Biochemist: The target is a TNFR-Cys domain-containing protein from the elephant shark, Callorhinchus milii.

Its sequence is: MGLNPGFLLFFTWPLVDVMTVDDCQEHEYWAEGGNCVACKECGAGLELSQDCGFGTGGDGQCVRCGHNRYKETWGFGKCKRCLSCSLFNRLQKSNCTALSNSVCGDCLVG

The starting design, an 85-residue minibinder, is: NLMQLLQILLYLLEQLEQGKISPQAALAVLRYIIEEGGLEEAIQLYNEIAAAAQYDDPDDVSYKLRMLVKRMRIEIRKRIRAAAQ

Predicted structure:
Amino acid sequence: MGLNPGFLLFFTWPLVDVMTVDDCQEHEYWAEGGNCVACKECGAGLELSQDCGFGTGGDGQCVRCGHNRYKETWGFGKCKRCLSCSLFNRLQKSNCTALSNSVCGDCLVG
Amino acid sequence: NLMQLLQILLYLLEQLEQGKISPQAALAVLRYIIEEGGLEEAIQLYNEIAAAAQYDDPDDVSYKLRMLVKRMRIEIRKRIRAAAQ
């Protein structure tokens, strides 16, 4: 007659790997339930309120990019510092916003 | 040994999260750990961060350093487990 369920569990128990925080990938954190959970992704102009990944972090909130920072795409990335056109001796063609970086124009004269 | 390197990494991460260590000091410690731990997979990312540190967004560099430390922690722990078998 076949093997009973207890017998099968006995043979597989020593070979079952236990999940650990070290199994979490770059965009996952270790949740209280003992499993890896995907980090929250944020829309353009927003970034996660705390670091998240490689098993650390948790439920965060999408918060607006800070002053002089932008994020153009949806995803896991952090907001980046806006380009300063004057540091490259260029005219500013468009201003930086939370959604888009500065765009520089022609060289400044002088 | 790998356990000592892991303790150094955990301390470094703490210091980075508290803003108590500069990116340059963190990079020096990371270079040491990569070399002593044989973490050749991390050397390319380390070099990219080190080259960019003067010219990139300091907050972005600090974030990337924290993520690199977390990745290296995982790699060291895996090697410790493998050596114990």

Where do they meet?

Structural biologist: The site is mostly loops. The target presents Phe54, acidic Asp22, Glu26 and Asp51, and basic Arg69, Lys78, Lys80 and Arg81. The binder faces them with helix 4 and the preceding loop. All structures and binding outcomes here are predictions from modeled complexes, with nothing measured. Each mutant is compared with the template, the best design so far.

Biochemist: What happens with R66F+I74A, in helix 4?

Structural biologist: It brings a large predicted loss. In the template, Arg66 forms a salt bridge with target Asp51, and Ile74 rests against target Asp22 and Phe54. The mutations remove a charge and shrink a hydrophobic side chain. Either could matter, and the mutant cannot be placed reliably on the target.

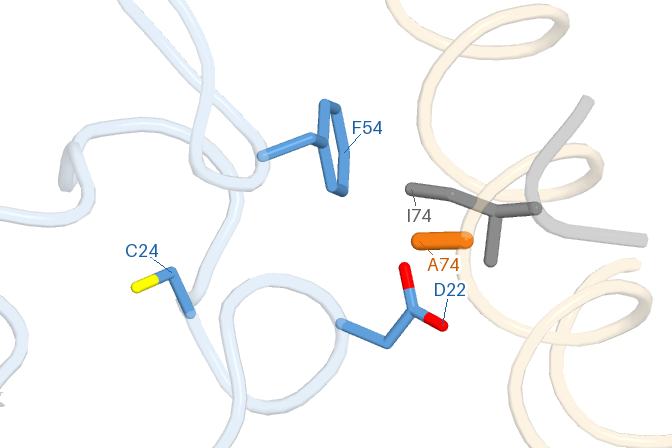
I74A beside target Asp22, Cys24 and Phe54, with the old side chain gray, the new one orange and target residues blue. Dashes in these pictures mark polar contacts in a single prediction; a bond that most other predictions lack is treated as absent in the text.

Biochemist: And R73E, on the same helix?

Structural biologist: It ranks far lower, with no dependable binding arrangement. Binder Arg73 donates a hydrogen bond to the backbone of target Phe54. Glutamate cannot do that, and its negative charge may be unwelcome near target Asp22.

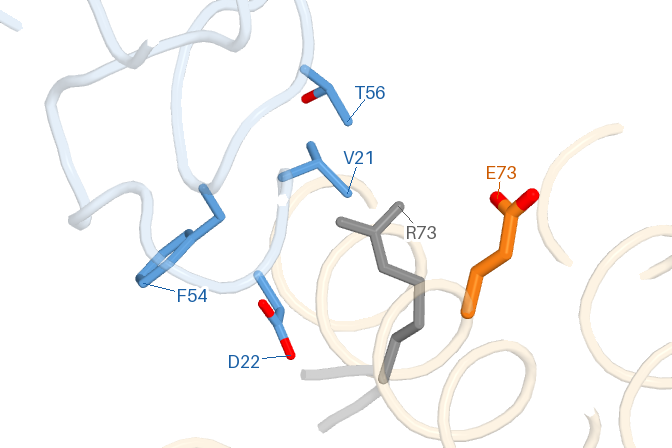
R73E with target Val21, Asp22, Phe54 and Thr56.

Biochemist: What about R81K, near the binder's C-terminus?

Structural biologist: Computed binding goes down. Binder Arg81 pairs with target Asp22, whereas lysine finds no lasting partner. Since the charge is unchanged, arginine's longer reach or broader hydrogen-bonding group probably matters.

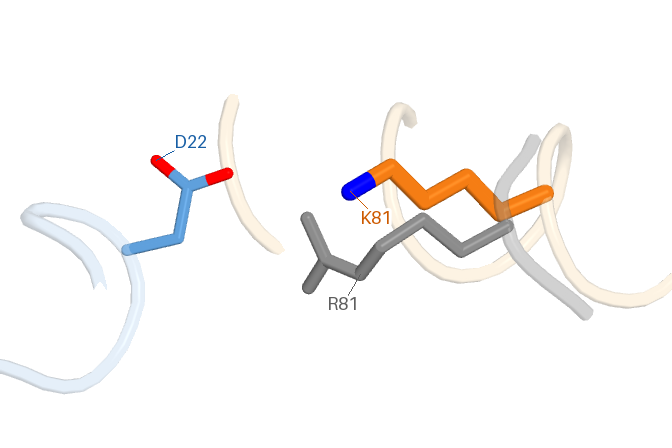
The binder's R81K mutation with target Asp22.

Biochemist: How does D60E+Y63H fare, early in helix 4?

Structural biologist: It is predicted to be very damaging. Binder Asp60 only grazes target Lys80, while Tyr63 lies against target Asp51 and Lys78. Histidine's smaller ring may fill that space poorly, but the mutant's placement is uncertain and neither mutation is tested alone.

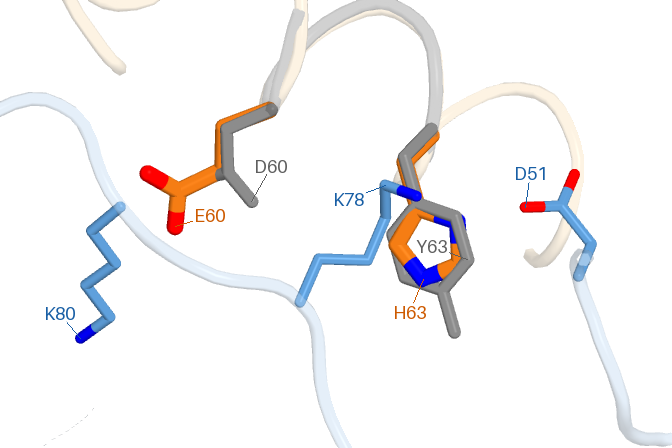
D60E+Y63H with target Asp51, Lys78 and Lys80.

Biochemist: And D59E, at the start of that helix?

Structural biologist: It ranks higher and becomes the template. Glu59 keeps aspartate's salt bridge to target Arg69 and also packs against that residue, plausibly thanks to its extra methylene. Farther along, binder Lys70 gains a salt bridge with target Asp51.

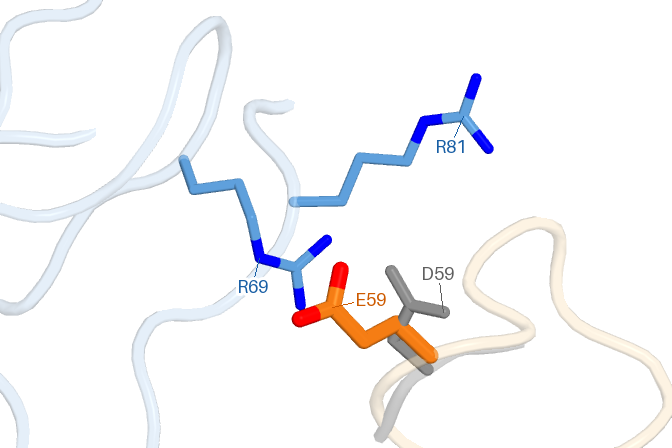
D59E with target Arg69 and Arg81.

Biochemist: What does D57W+R77Y do?

Structural biologist: Computed binding falls sharply, and no convincing complex emerges. In the binder's loop, Asp57 pairs with target Arg69 and lies against target Arg81, hydrogen-bonding to its backbone. On helix 4, Arg77 forms a salt bridge with target Asp22. Neutral aromatics give up both charge pairs, which may explain the loss.

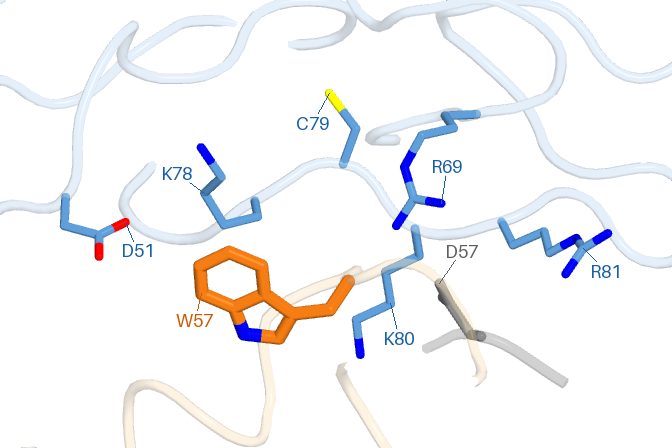
D57W laid onto the template's pose, with target residues including Arg69, Lys80 and Arg81.

Biochemist: And Q44P+I74V?

Structural biologist: This is a predicted gain, and both mutations join D59E in the template. Position 44, in helix 3, has no stable target contact before or after. The smaller Val74 still touches target Asp22 but leaves Phe54. Binder Arg71 gains a salt bridge to target Glu26, while binder Asp56 loses its bonds to target Arg81, and binder Arg73 its hydrogen bond to target Phe54. These mixed changes don't clearly explain the gain, and neither mutation can take sole credit.

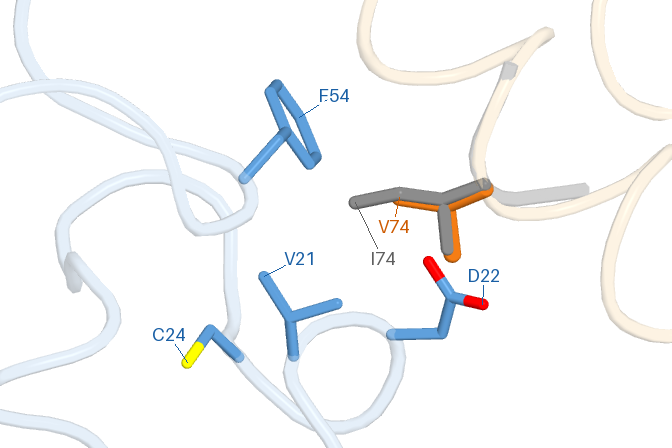
I74V with target Val21, Asp22, Cys24 and Phe54.

Biochemist: How about D60Y, in helix 4?

Structural biologist: It is predicted to destabilize the complex. Asp60 now just brushes target Arg69, whereas tyrosine lies against target Lys78 and Lys80. Binder Asp56 and Val74 recover contacts, but the Arg71 bridge to target Glu26 goes, as does binder Arg81's packing against target Asp22. The added packing may not repay removing a negative charge beside a basic patch.

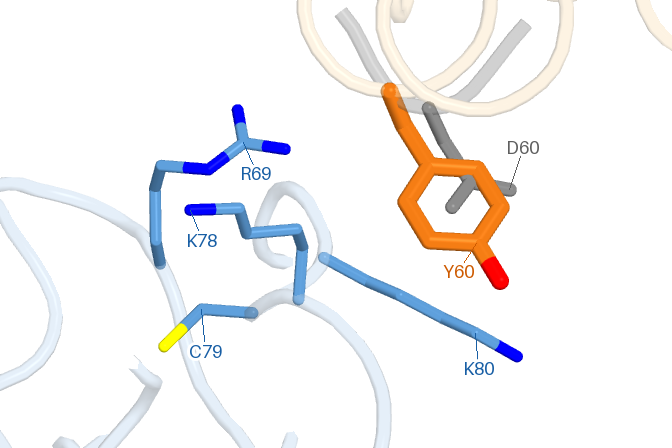
D60Y with target Arg69, Lys78, Cys79 and Lys80.

Biochemist: What follows from K70P+R71T, midway along that helix?

Structural biologist: A large predicted loss, with no trustworthy pose. Lys70 pairs with target Asp51 and hydrogen-bonds to target Thr56, Arg71 pairs with target Glu26, and both lean on target Phe54. The replacements lack their charge and reach, and proline may also distort the helix.

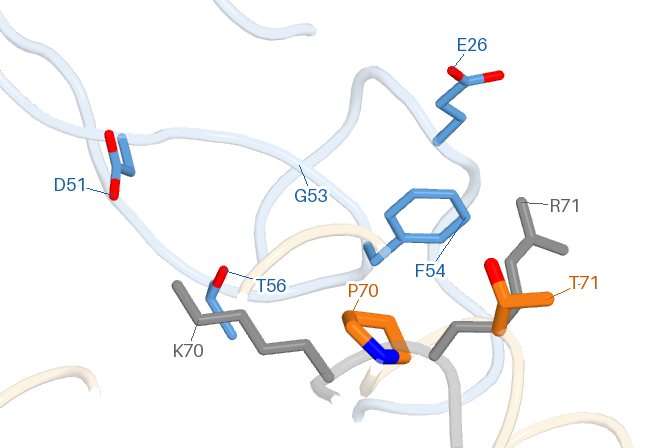
K70P+R71T with target Glu26, Asp51, Phe54 and Thr56.

Biochemist: And E35R, in helix 2?

Structural biologist: It is predicted to be tolerated, ranking about level, so the template stays. Neither side chain engages the target consistently. Binder Arg71 loses its bridge to target Glu26, which suggests that this bridge alone is not decisive.

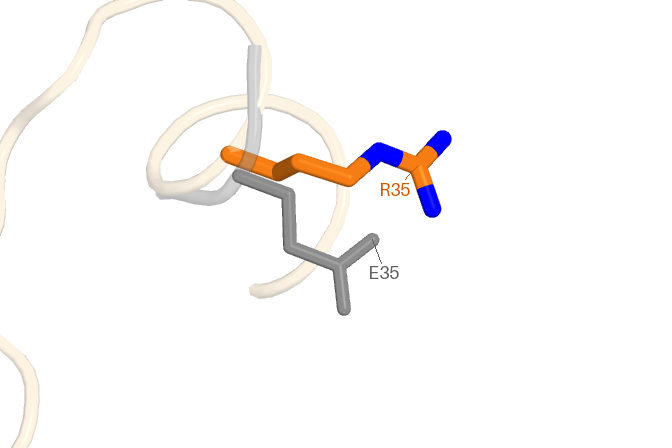
E35R, with no target residue near enough to draw.

Biochemist: What about E14D+L39M?

Structural biologist: The pair ranks lower. Position 14 is in the binder's first helix and 39 in one of its loops, and neither holds a target contact in either design. The contacts don't explain this result.

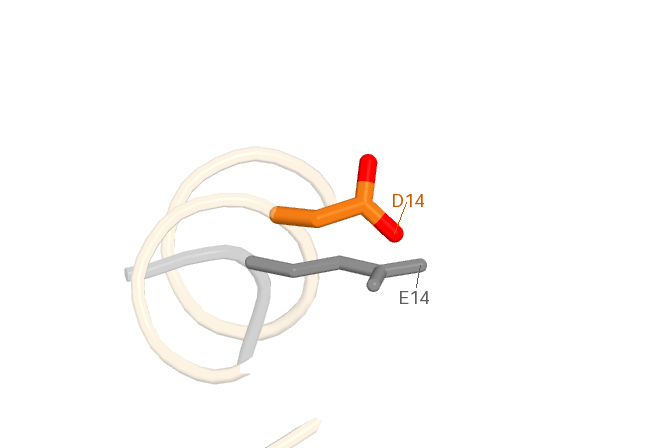
E14D, with no target residue in drawing range.

Biochemist: And P23I, in helix 2?

Structural biologist: Computed binding drops. Neither proline nor isoleucine has a regular partner on the target. The bridge from binder Arg71 to target Glu26 disappears, but E35R loses that without penalty, so the cause is unclear.

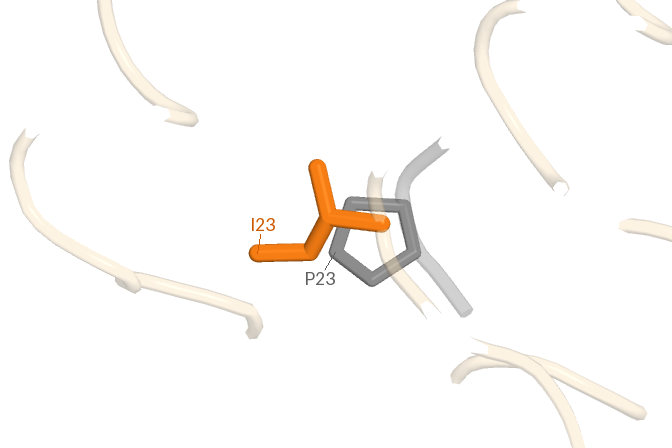
P23I, with the old binder laid onto the new pose and no target residue nearby.

Biochemist: How does K70M+R81Y compare?

Structural biologist: It ranks far below the template. Met70 packs against target Asp51, Phe54 and Thr56 but lacks lysine's salt bridge and hydrogen bond. Tyr81 gives up arginine's hold on target Asp22, and binder Tyr63, Arg71 and Arg77 also lose contacts. Packing seems a poor substitute for charge pairing here, though each mutation's share is unknown.

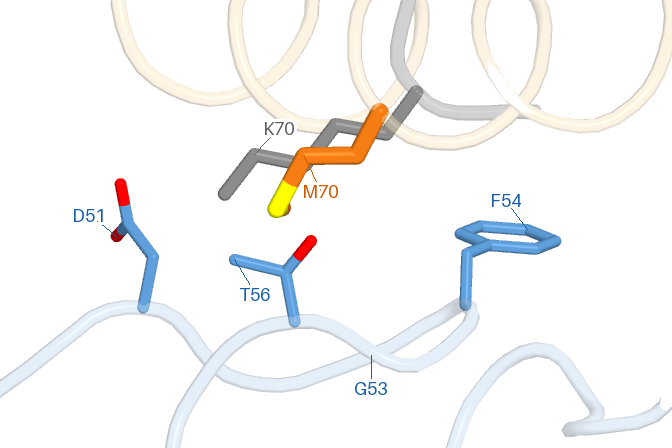
K70M with target Asp51, Gly53, Phe54 and Thr56.

Biochemist: What about D57E+R71Q?

Structural biologist: It is predicted to destabilize the complex severely, leaving the binder's position unresolved. Glutamate keeps Asp57's charge but may be too long for the fit against target Arg69 and Arg81. Glutamine cannot reproduce Arg71's salt bridge to target Glu26 and might disturb its packing against target Phe54. Either could be responsible.

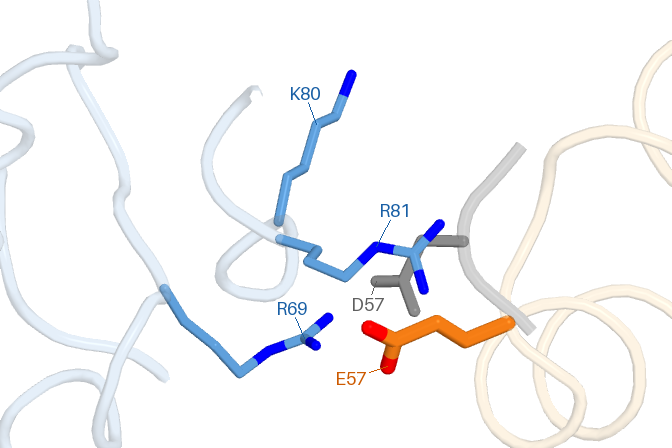
D57E superposed on the template's pose, with target Arg69, Lys80 and Arg81.

Biochemist: And R66P?

Structural biologist: Computed binding goes down steeply, and there is no reliable complex to inspect. Like the earlier phenylalanine, proline cannot form Arg66's salt bridge to target Asp51. It also lacks the backbone amide hydrogen that helps hold a helix together, so charge and shape may both suffer.

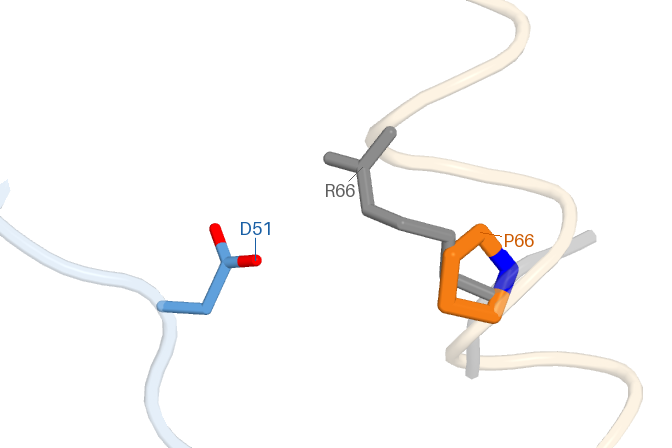
R66P with target Asp51.

Biochemist: What happens with Y63F+R77M?

Structural biologist: The predicted loss is large. Phe63 preserves tyrosine's packing against target Asp51 and Lys78. Met77 touches target Val21 in place of Asp22, giving up the salt bridge. Binder Arg73 and Val74 regain contacts with target Phe54, while binder Arg71 and Arg81 lose contacts. The lost charge is a plausible cause, but the missing hydroxyl could contribute.

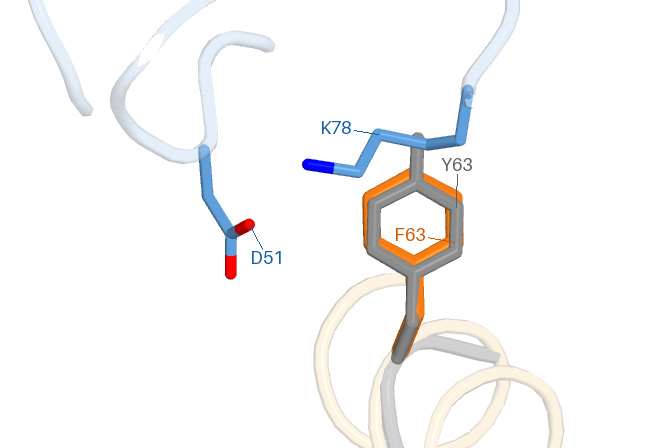
Y63F with target Asp51 and Lys78, the old binder overlaid on the new pose.

Biochemist: And R77E?

Structural biologist: It is predicted to be highly damaging. Arginine packs and pairs with target Asp22, while glutamate scarcely reaches it and carries the same charge. Binder Arg71 also loses target Glu26. This single mutation supports the idea that position 77 needs a positive charge.

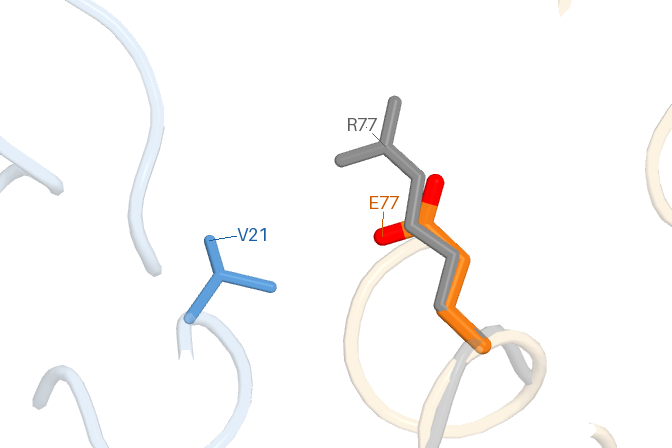
R77E with target Val21, the old binder superposed on the new pose.

Biochemist: What about R77Q+K78R, also in helix 4?

Structural biologist: It ranks lower. Gln77 only skims target Asp22. Binder Lys78 touches that aspartate and hydrogen-bonds to its backbone, whereas Arg78 pairs with target Asp23. The binder shifts: Met67 moves from target Phe54 to Asp51, Val74 moves from target Asp22 to Phe54, and binder Arg81 stops packing against Asp22. The new salt bridge apparently cannot offset the looser hold on that residue.

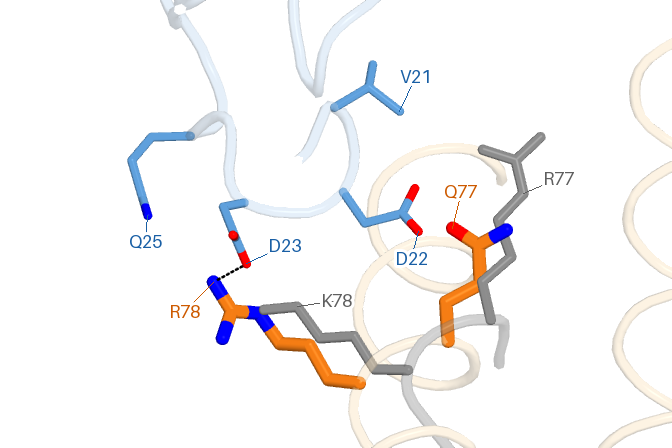
R77Q+K78R with target Val21, Asp22, Asp23 and Gln25.

Biochemist: Which design comes out best overall?

Structural biologist: The one carrying Q44P+D59E+I74V. It ranks far higher than the start, and its interface is predicted with confidence.

Its sequence is: NLMQLLQILLYLLEQLEQGKISPQAALAVLRYIIEEGGLEEAIPLYNEIAAAAQYDDPEDVSYKLRMLVKRMRVEIRKRIRAAAQ

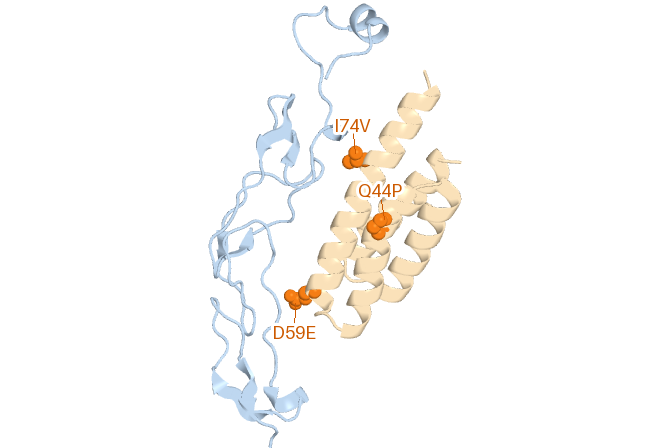
The final complex, with the target pale blue, the binder pale orange and the side chains changed by Q44P+D59E+I74V as orange spheres.

Biochemist: So what does this target want from a binder?

Structural biologist: The predictions favor a helix whose charges complement the site. At one end, they favor acidic Asp57 and Glu59 against target Arg69, with Asp57 also reaching the backbone of target Arg81. In the middle, aromatic Tyr63 and basic Arg66 and Lys70 surround target Asp51, while the long side chains of Met67, Lys70 and Arg71 cover target Phe54. At the other end, binder Val74, Arg77, Lys78 and Arg81 gather around target Asp22.

Single mutations give the firmest evidence: glutamate over aspartate at binder position 59, aspartate over tyrosine at 60, and arginine over lysine at 81. Valine at 74 is supported only alongside Pro44. The predictions argue against glutamate at 73 or 77, proline in the middle of the binding helix, and trading salt-bridging side chains for neutral bulk.